# Mutating a minibinder against an archaeal RNA 2',3'-cyclic phosphodiesterase

The starting design is a helical, 69-residue minibinder set against the RNA 2',3'-cyclic phosphodiesterase of an unclassified Candidatus Bathyarchaeota. All structures and binding outcomes here are computed, not measured.

Target: MADRCFVSVDVDDAPLMAAFSRAQRAIESTGADVKSVEGENIHITLKFLGEIPESETAQVADLVRSISFKAFTLDFHGVGVFPGMSRPSVIWAGVSGEASEMLAVFTELEKGLRGLGFEPERRPFQPHVTLCRVRSGRNRAQLAEVIEMMKDEVFGPLKVEHIRFKKSILTKSGPIYTTLAESRVLE

Starting binder: MTDEEAAYFLSFIVDYMIENGEMEKIMKKFSYEELPEILKEFMKENPDYDGFYDLVKRFKKFLEKKLKQ

Backbone model:
């Protein structure tokens, strides 16, 4: 069975996780038909690898373990909705500023993956987390009110110390993510 | 929807594809410069989707149709 693999930054800061959970509960309280991302699954995806053979999995794990960087901070701020409130599909929390340190780590990762024969990603680098996905237009007006109240919400900082190589296993109750490797801390 | 907004929205679709694979392979047949414009075109032609999951399903069909051309 092939697993879907990706490289991510995990959200493992308790205050930040609590802030995201509060936002998810506020959204749910509107009665809008949404699916909240499980707290343990909230993350930033740096690179989606897809289904890869186990031999390539070992090579990617070694690459990720070889990456090191000085810890840096991402400041989570703001709630957005795509494509817009007329027909909402996703509700997300963004990162303030340019995220230059994260972009540098992503660039190093991409260079290493290209050396392993993976095609470079051409999607724009835009760090964010998904809070909820919308199932239908039920209670759209109430959802719009809550989103407007949260559009400039300050969620707080995340200290990024690792990137992690993950696999996703789909179960009846949703995806389960397992860490295959993590980067080194640079002190 | 601007090109920047479309590209950002695409990242949410890609995140979802971690679980679902088939659409990801189809998307890789298009360049990053193409995909935001294709998404905007799709959105204009398909204004009646209902939520994220319906949007993704229809977008997959739209991409498959473009590959046949």
């Amino acid at each position: 069975m092939a697993d879907r693999c990706f490289v991510s930054v995990d959200v493992d800061d308790a205050p930040l996780m609590a802030a995201f959970s509060r936002a998810q509960r506020a959204i749910e309280s509107t009665g809008a038909d949404v699916k909240s991302v499980e707290g343990e699954n909230i993350h930033i995806t740096l690179k989606f690898l897809g289904e890869i053979p186990e031999s390539e999995t070992a090579q990617v794990a070694d690459l990720v373990r070889s990456i090191s960087f000085k810890a840096f901070t991402l400041d989570f701020h703001g709630v957005g909705v795509f494509p817009g409130m007329s027909r909402p599909s996703v509700i997300w929390a963004g990162v303030s500023g340019e995220a230059s340190e994260m972009l540098a780590v992503f660039t190093e990762l991409e260079k290493g993956l290209r050396g392993l024969g993976f095609e470079p990603e051409r999607r724009p680098f835009q760090p964010h987390v998904t809070l909820c996905r919308v199932r239908s237009g039920r209670n759209r007006a109430q959802l719009a009110e809550v989103i407007e109240m949260m559009k400039d919400e300050v969620f707080g900082p995340l200290k990024v110390e690792h990137i992690r190589f993950k696999k996703s296993i789909l179960t009846k109750s949703g995806p389960i993510y397992t860490t295959l490797a993590e980067s080194r801390v640079l002190e | 929807m601007t090109d920047e907004e479309a590209a950002y929205f695409l990242s949410f679709i890609v995140d979802y594809m971690i679980e679902n694979g088939e659409m990801e392979k189809i998307m890789k047949k298009f360049s990053y410069e193409e995909l935001p414009e294709i998404l905007k075109e799709f959105m204009k032609e398909n204004p009646d989707y209902d939520g994220f999951y319906d949007l993704v399903k229809r977008f997959k069909k739209f991409l498959e149709k473009k590959l046949k051309q």

The binder's first helix lies across the target's strands, from Phe82 and Trp92 past His128 and Thr45 to Phe48 and Phe6. Its fourth helix and the preceding loop meet the target's Arg87 to Val90 and Arg133 to Gly137. Each variant is compared with the incumbent, the best design so far.

## Gly21Ser

With Gly21Ser, the binder is predicted to fall far below the incumbent. This loop glycine only grazes the target's Arg4, yet the variant finds no convincing pose. The loop may need a backbone conformation that suits glycine.

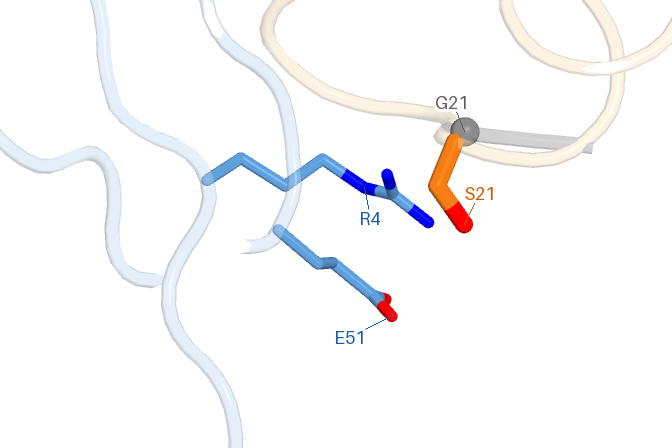
Gly21Ser laid onto the earlier pose, with the old side chain gray, the new one orange, and target residues Arg4 and Glu51 blue. Dashes in these pictures mark polar contacts in a single prediction; a bond that most other predictions lack is treated as absent in the text.

## Val14Asp

For predicted binding, Val14Asp is severely detrimental. Valine in the first helix packs against the target's Phe48 and Arg123; with aspartate, no reliable pose emerges. Trading nonpolar packing for charge may be costly in this background.

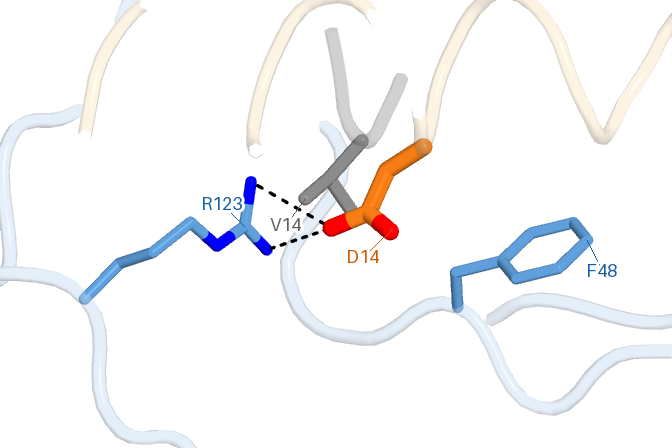
Val14Asp with target Phe48 and Arg123.

## Tyr8Phe

In the model, Tyr8Phe makes the binder stickier. The ring leaves the target's Phe82, keeps Gln126 and gains Trp92, Pro124 and His128, though binder Asp15 loses its hydrogen bond to His128. Without a hydroxyl, the ring is probably easier to bury. This becomes the incumbent.

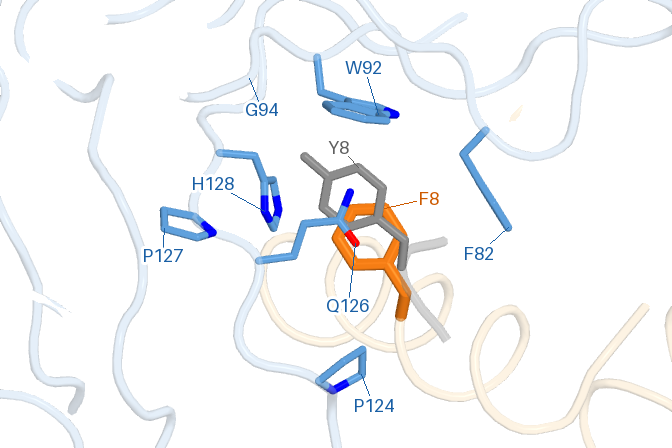
Tyr8Phe with target Phe82, Trp92, Pro124, Gln126 and His128.

## Glu4Leu/Glu19Arg/Tyr32Phe/Phe52Asp

This combination appears to impair predicted binding severely, leaving no dependable pose. Arg19 replaces a salt bridge to the target's Arg133 with like charge, while Asp52 removes a ring packed against target Ser89, Val90 and Arg133. Both are suspects, but neither is isolated.

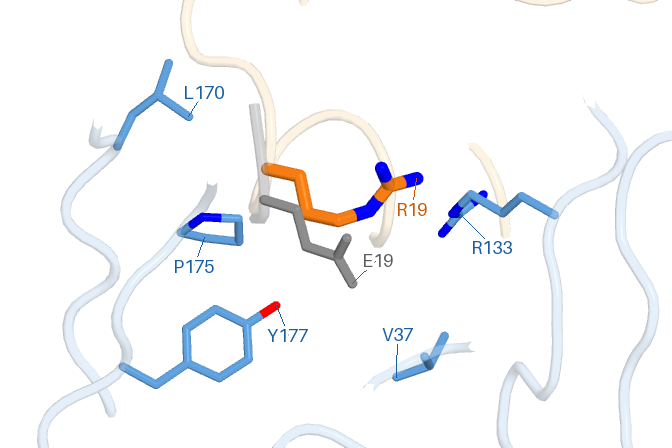
Glu19Arg with target Arg133, Pro175 and Tyr177.

## Glu4Asp/Phe8Met/Ile18Leu/Met43Phe

With these mutations, the binder is expected to track the incumbent closely. Leu18 keeps isoleucine's packing on the target's Phe6, Phe48 and Tyr177, and Met8 retains Trp92 while picking up Phe82. Asp4 and Phe43 lose their predecessors' contacts with target Pro124 and Pro83, respectively. Gains and losses could be cancelling.

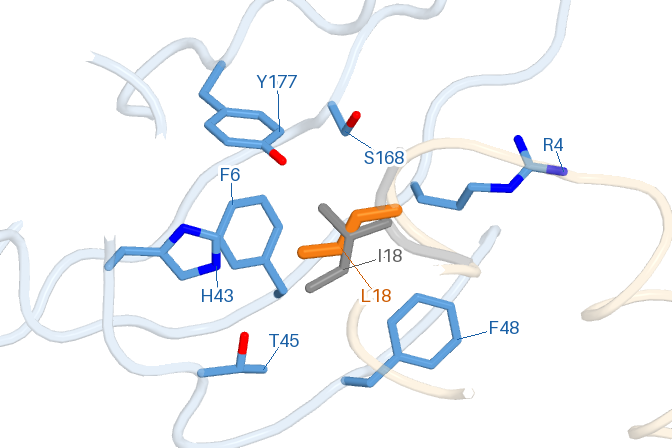
Ile18Leu with target Phe6, Phe48, Ser168 and Tyr177.

## Phe9Leu

As far as predicted binding goes, Phe9Leu is neutral. Leucine holds on to the target's Phe82 but not Pro83, suggesting that this first-helix position needs no ring.

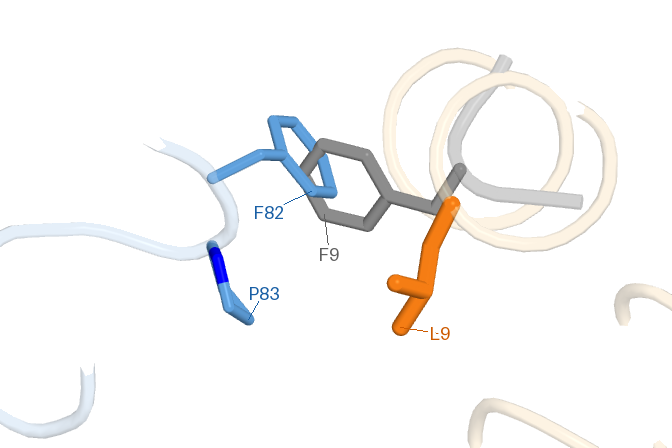
Phe9Leu with target Phe82 and Pro83.

## Glu19Asp

Glu19Asp leaves the modelled binder about as sticky as before. The shorter acid exchanges the salt bridge to the target's Arg133 for hydrogen bonds to Ser168 and Tyr177, apparently an even trade.

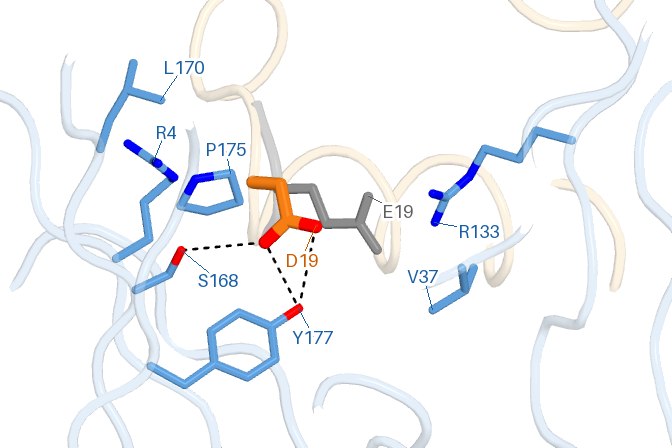
Glu19Asp with target Arg133, Ser168, Pro175 and Tyr177.

## Met17Trp

Met17Trp appears to have little effect on predicted binding. Methionine packs on the target's Phe48 and hydrogen-bonds through its backbone to Arg4, whereas tryptophan makes no lasting contact. Small gains elsewhere, including binder Phe12 against target Thr130, may compensate.

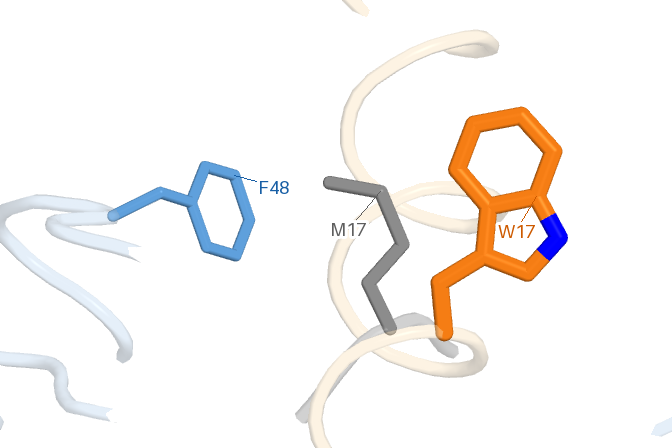
Met17Trp with target Phe48.

## Phe12Trp/Asn20Val/Pro47Tyr/Phe52Thr

Carrying this set, the binder is predicted to underperform the incumbent badly. Trp12 keeps its neighbours and adds a hydrogen bond to the target's His128; positions 20 and 47 change little in their contacts. Thr52 hydrogen-bonds to the target's backbone but loses the ring's packing, and binder Tyr53 slips off target Arg133 and Val134. A loosened fourth helix is one possible explanation.

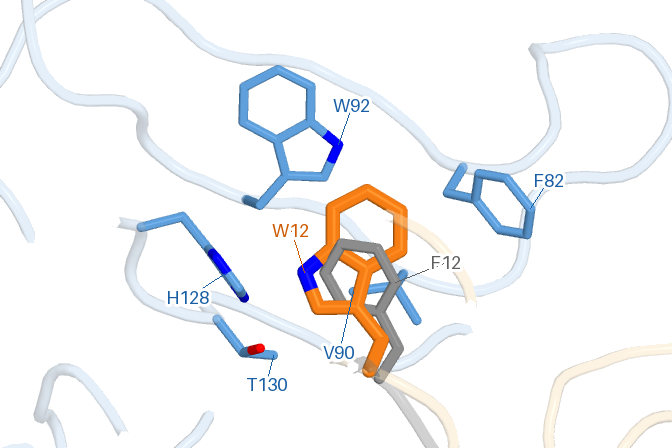
Phe12Trp with target Phe82, Val90, Trp92 and His128.

## Phe9Gln

For computed binding, Phe9Gln is neutral. Glutamine still lies against the target's Phe82 and Pro83 and adds a hydrogen bond to the Pro83 backbone, so even a polar side chain seems to fit.

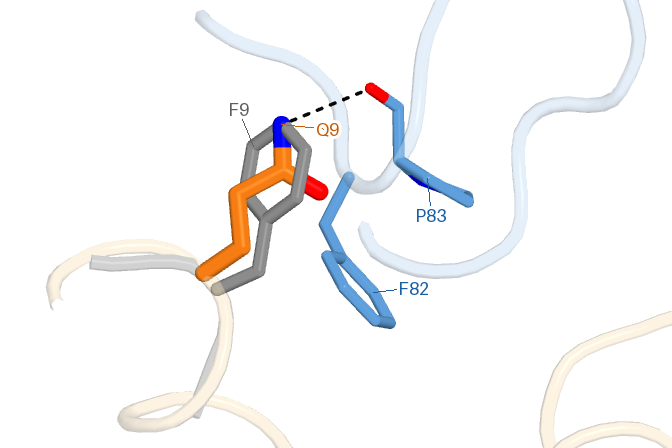
Phe9Gln with target Phe82 and Pro83.

## Asp15Ser/Tyr16Gln/Asp48Glu/Leu55Ala

These mutations render the modelled binder far less sticky. Ser15 loses aspartate's hydrogen bonds to the target's Thr45 and Thr130, Gln16 merely brushes Arg133 where tyrosine packed, and Ala55 no longer reaches Phe82. Binder position 48 has little contact either way. The losses cannot be weighed separately.

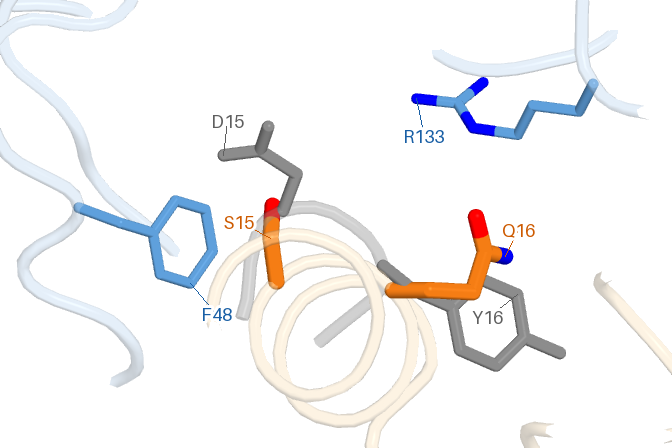
Asp15Ser/Tyr16Gln with target Phe48 and Arg133, the old binder laid onto the new pose.

## Ser11Pro/Ile18Val/Lys28Ile/Glu33Pro

This group appears to weaken predicted binding greatly. Val18 keeps the target's Phe48 but loses Phe6, Tyr177 and a backbone hydrogen bond to Ser168. Pro33 gives up a salt bridge to target Arg122, and Pro11 probably strains the first helix. Which matters most is unresolved.

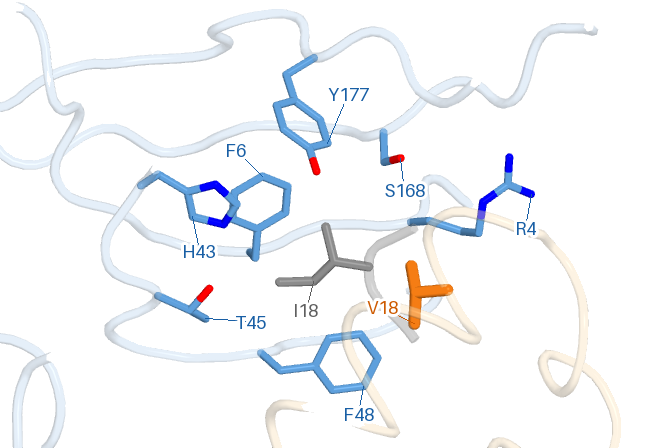
Ile18Val with target Arg4, Phe6, Phe48 and Tyr177.

## Phe12Leu/Val14Asp/Met27Lys/Tyr49Phe

With these included, the binder is predicted to outbind the incumbent, and all are carried forward. Leu12 keeps the target's Phe82, Val90 and His128 while releasing Trp92, and binder Asp15 regains its hydrogen bond to His128. Phe49 keeps its packing but loses hydrogen bonds to target Arg87; Lys27 makes no steady contact.

Asp14, so damaging alone in the starting design, now packs on the target's Phe48 despite the like charge of Glu121 nearby. Its effect seems to depend on context, and the contacts do not clearly explain the gain.

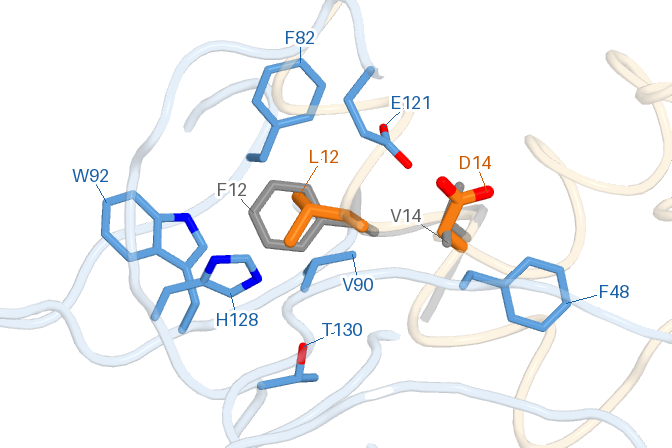
Phe12Leu/Val14Asp with target Phe48, Phe82, Val90, Glu121 and His128.

## Phe8Tyr

As far as predicted binding goes, Phe8Tyr is detrimental. Tyrosine retains the target's Trp92, Gln126 and His128 and even hydrogen-bonds to His128. That bond presumably fails to repay the cost of taking the hydroxyl out of water. Phenylalanine is now preferred in both backgrounds.

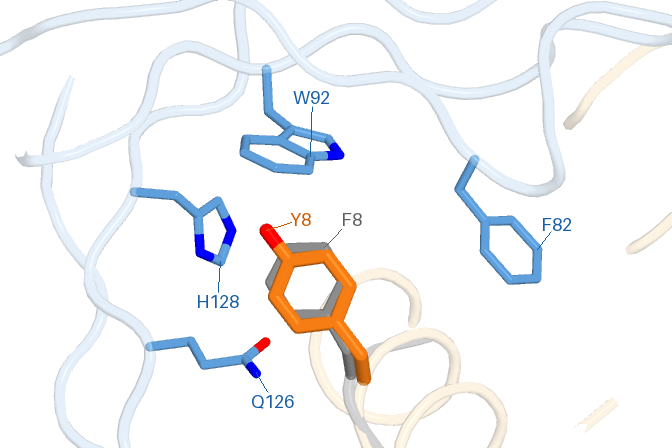
Phe8Tyr with target Trp92, Gln126 and His128.

## Phe49Ala

Phe49Ala makes the modelled binder neither more nor less sticky. Alanine gives up the ring's packing on the target's Pro83 and Arg87, so this loop contact seems dispensable.

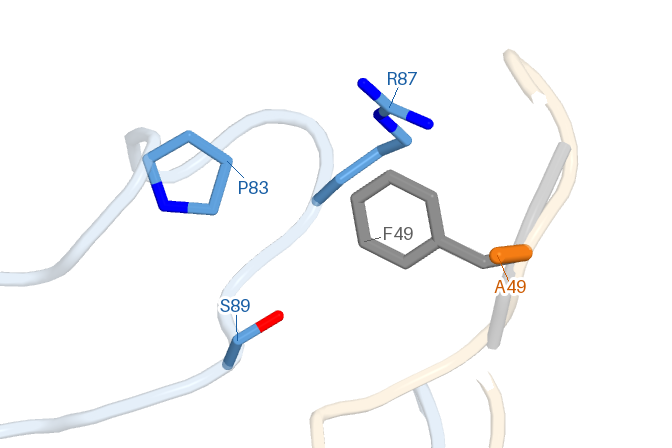
Phe49Ala with target Pro83, Arg87 and Ser89.

## Leu12Ile

Leu12Ile appears to leave predicted binding about the same. Isoleucine loses the target's His128 but keeps Phe82 and Val90, a greasy patch that seems to accept either isomer.

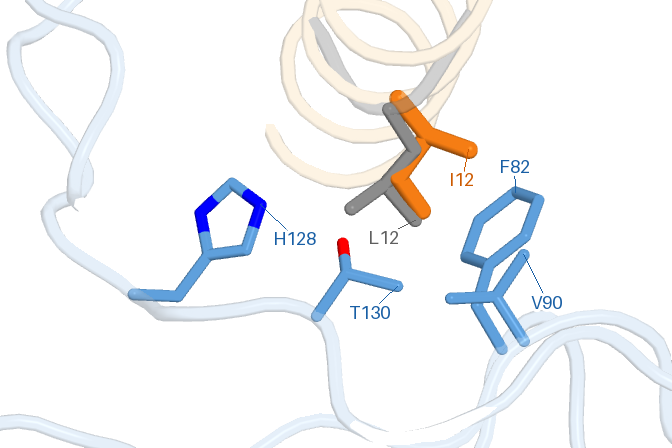
Leu12Ile with target Phe82, Val90 and His128.

## Glu4Met/Leu12Gln/Glu24Lys/Asp48Ala

With this set, the binder is expected to trail the incumbent by far. Gln12 hydrogen-bonds to the target's His128 and Thr130 but leaves Phe82, while binder Asp15 loses His128. Lys24, in the second helix, swaps a salt bridge to target Arg4 for one to Glu51 and leaves Phe48. Met4 adds packing on target Pro124 and Gln126. The lost packing may outweigh the new contacts, though no mutation is isolated.

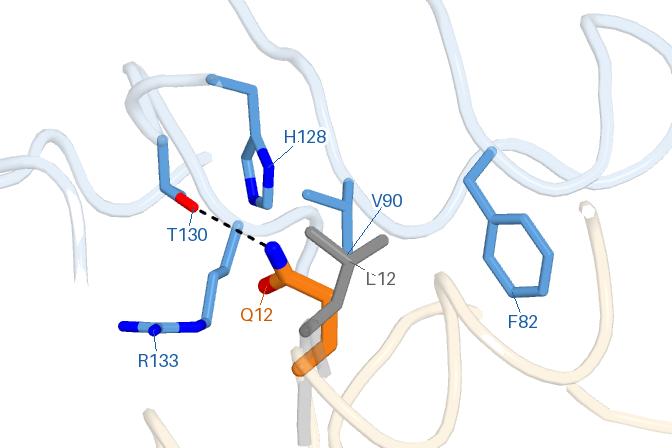
Leu12Gln with target Phe82, Val90, His128 and Thr130.

## Glu5Lys/Asp15Phe/Gly21Ser/Phe52Val

For predicted binding, this combination is severely detrimental. Phe15 cannot make aspartate's hydrogen bonds to the target's Thr45 and His128, and Val52 loses target Val90 and Arg133. Gly21Ser, already damaging alone, could account for much of the drop.

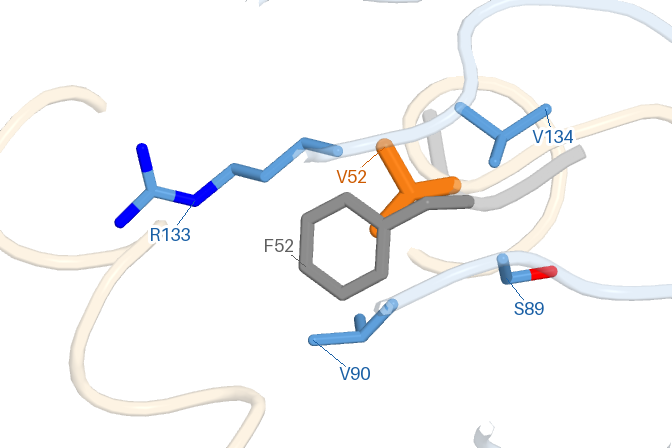
Phe52Val with target Ser89, Val90, Arg133 and Val134.

## What the target wants

The best design carries Tyr8Phe/Phe12Leu/Val14Asp/Met27Lys/Tyr49Phe and is predicted to bind far better than the start, with a confidently modelled interface.

Final binder: MTDEEAAFFLSLIDDYMIENGEMEKIKKKFSYEELPEILKEFMKENPDFDGFYDLVKRFKKFLEKKLKQ

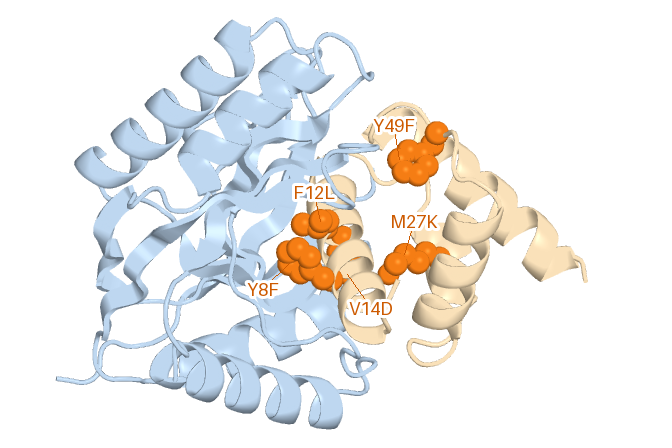
The final complex, with the target pale blue, the binder pale orange and side chains that differ from the start as orange spheres.

The predictions favor a first helix with nonpolar side chains flanking an acid. Binder position 8 prefers phenylalanine to tyrosine against the target's Trp92 and His128. Position 12 suits leucine or isoleucine against target Phe82 and Val90, and position 18 takes either against target Phe6 and Phe48. Between them, binder Asp15 hydrogen-bonds to target Thr45 and His128.

In the fourth helix, Phe52 covers the target's Val90 and Arg133. Every replacement of Asp15 or Phe52 fares badly, although always alongside other mutations. Binder position 19 works with either acid, while positions 9, 17 and 49 tolerate substantial change.

The models argue against serine in place of the binder's Gly21, against assuming that Asp14 transfers between backgrounds, and against counting on a new hydrogen bond to make up for lost packing or a buried polar group.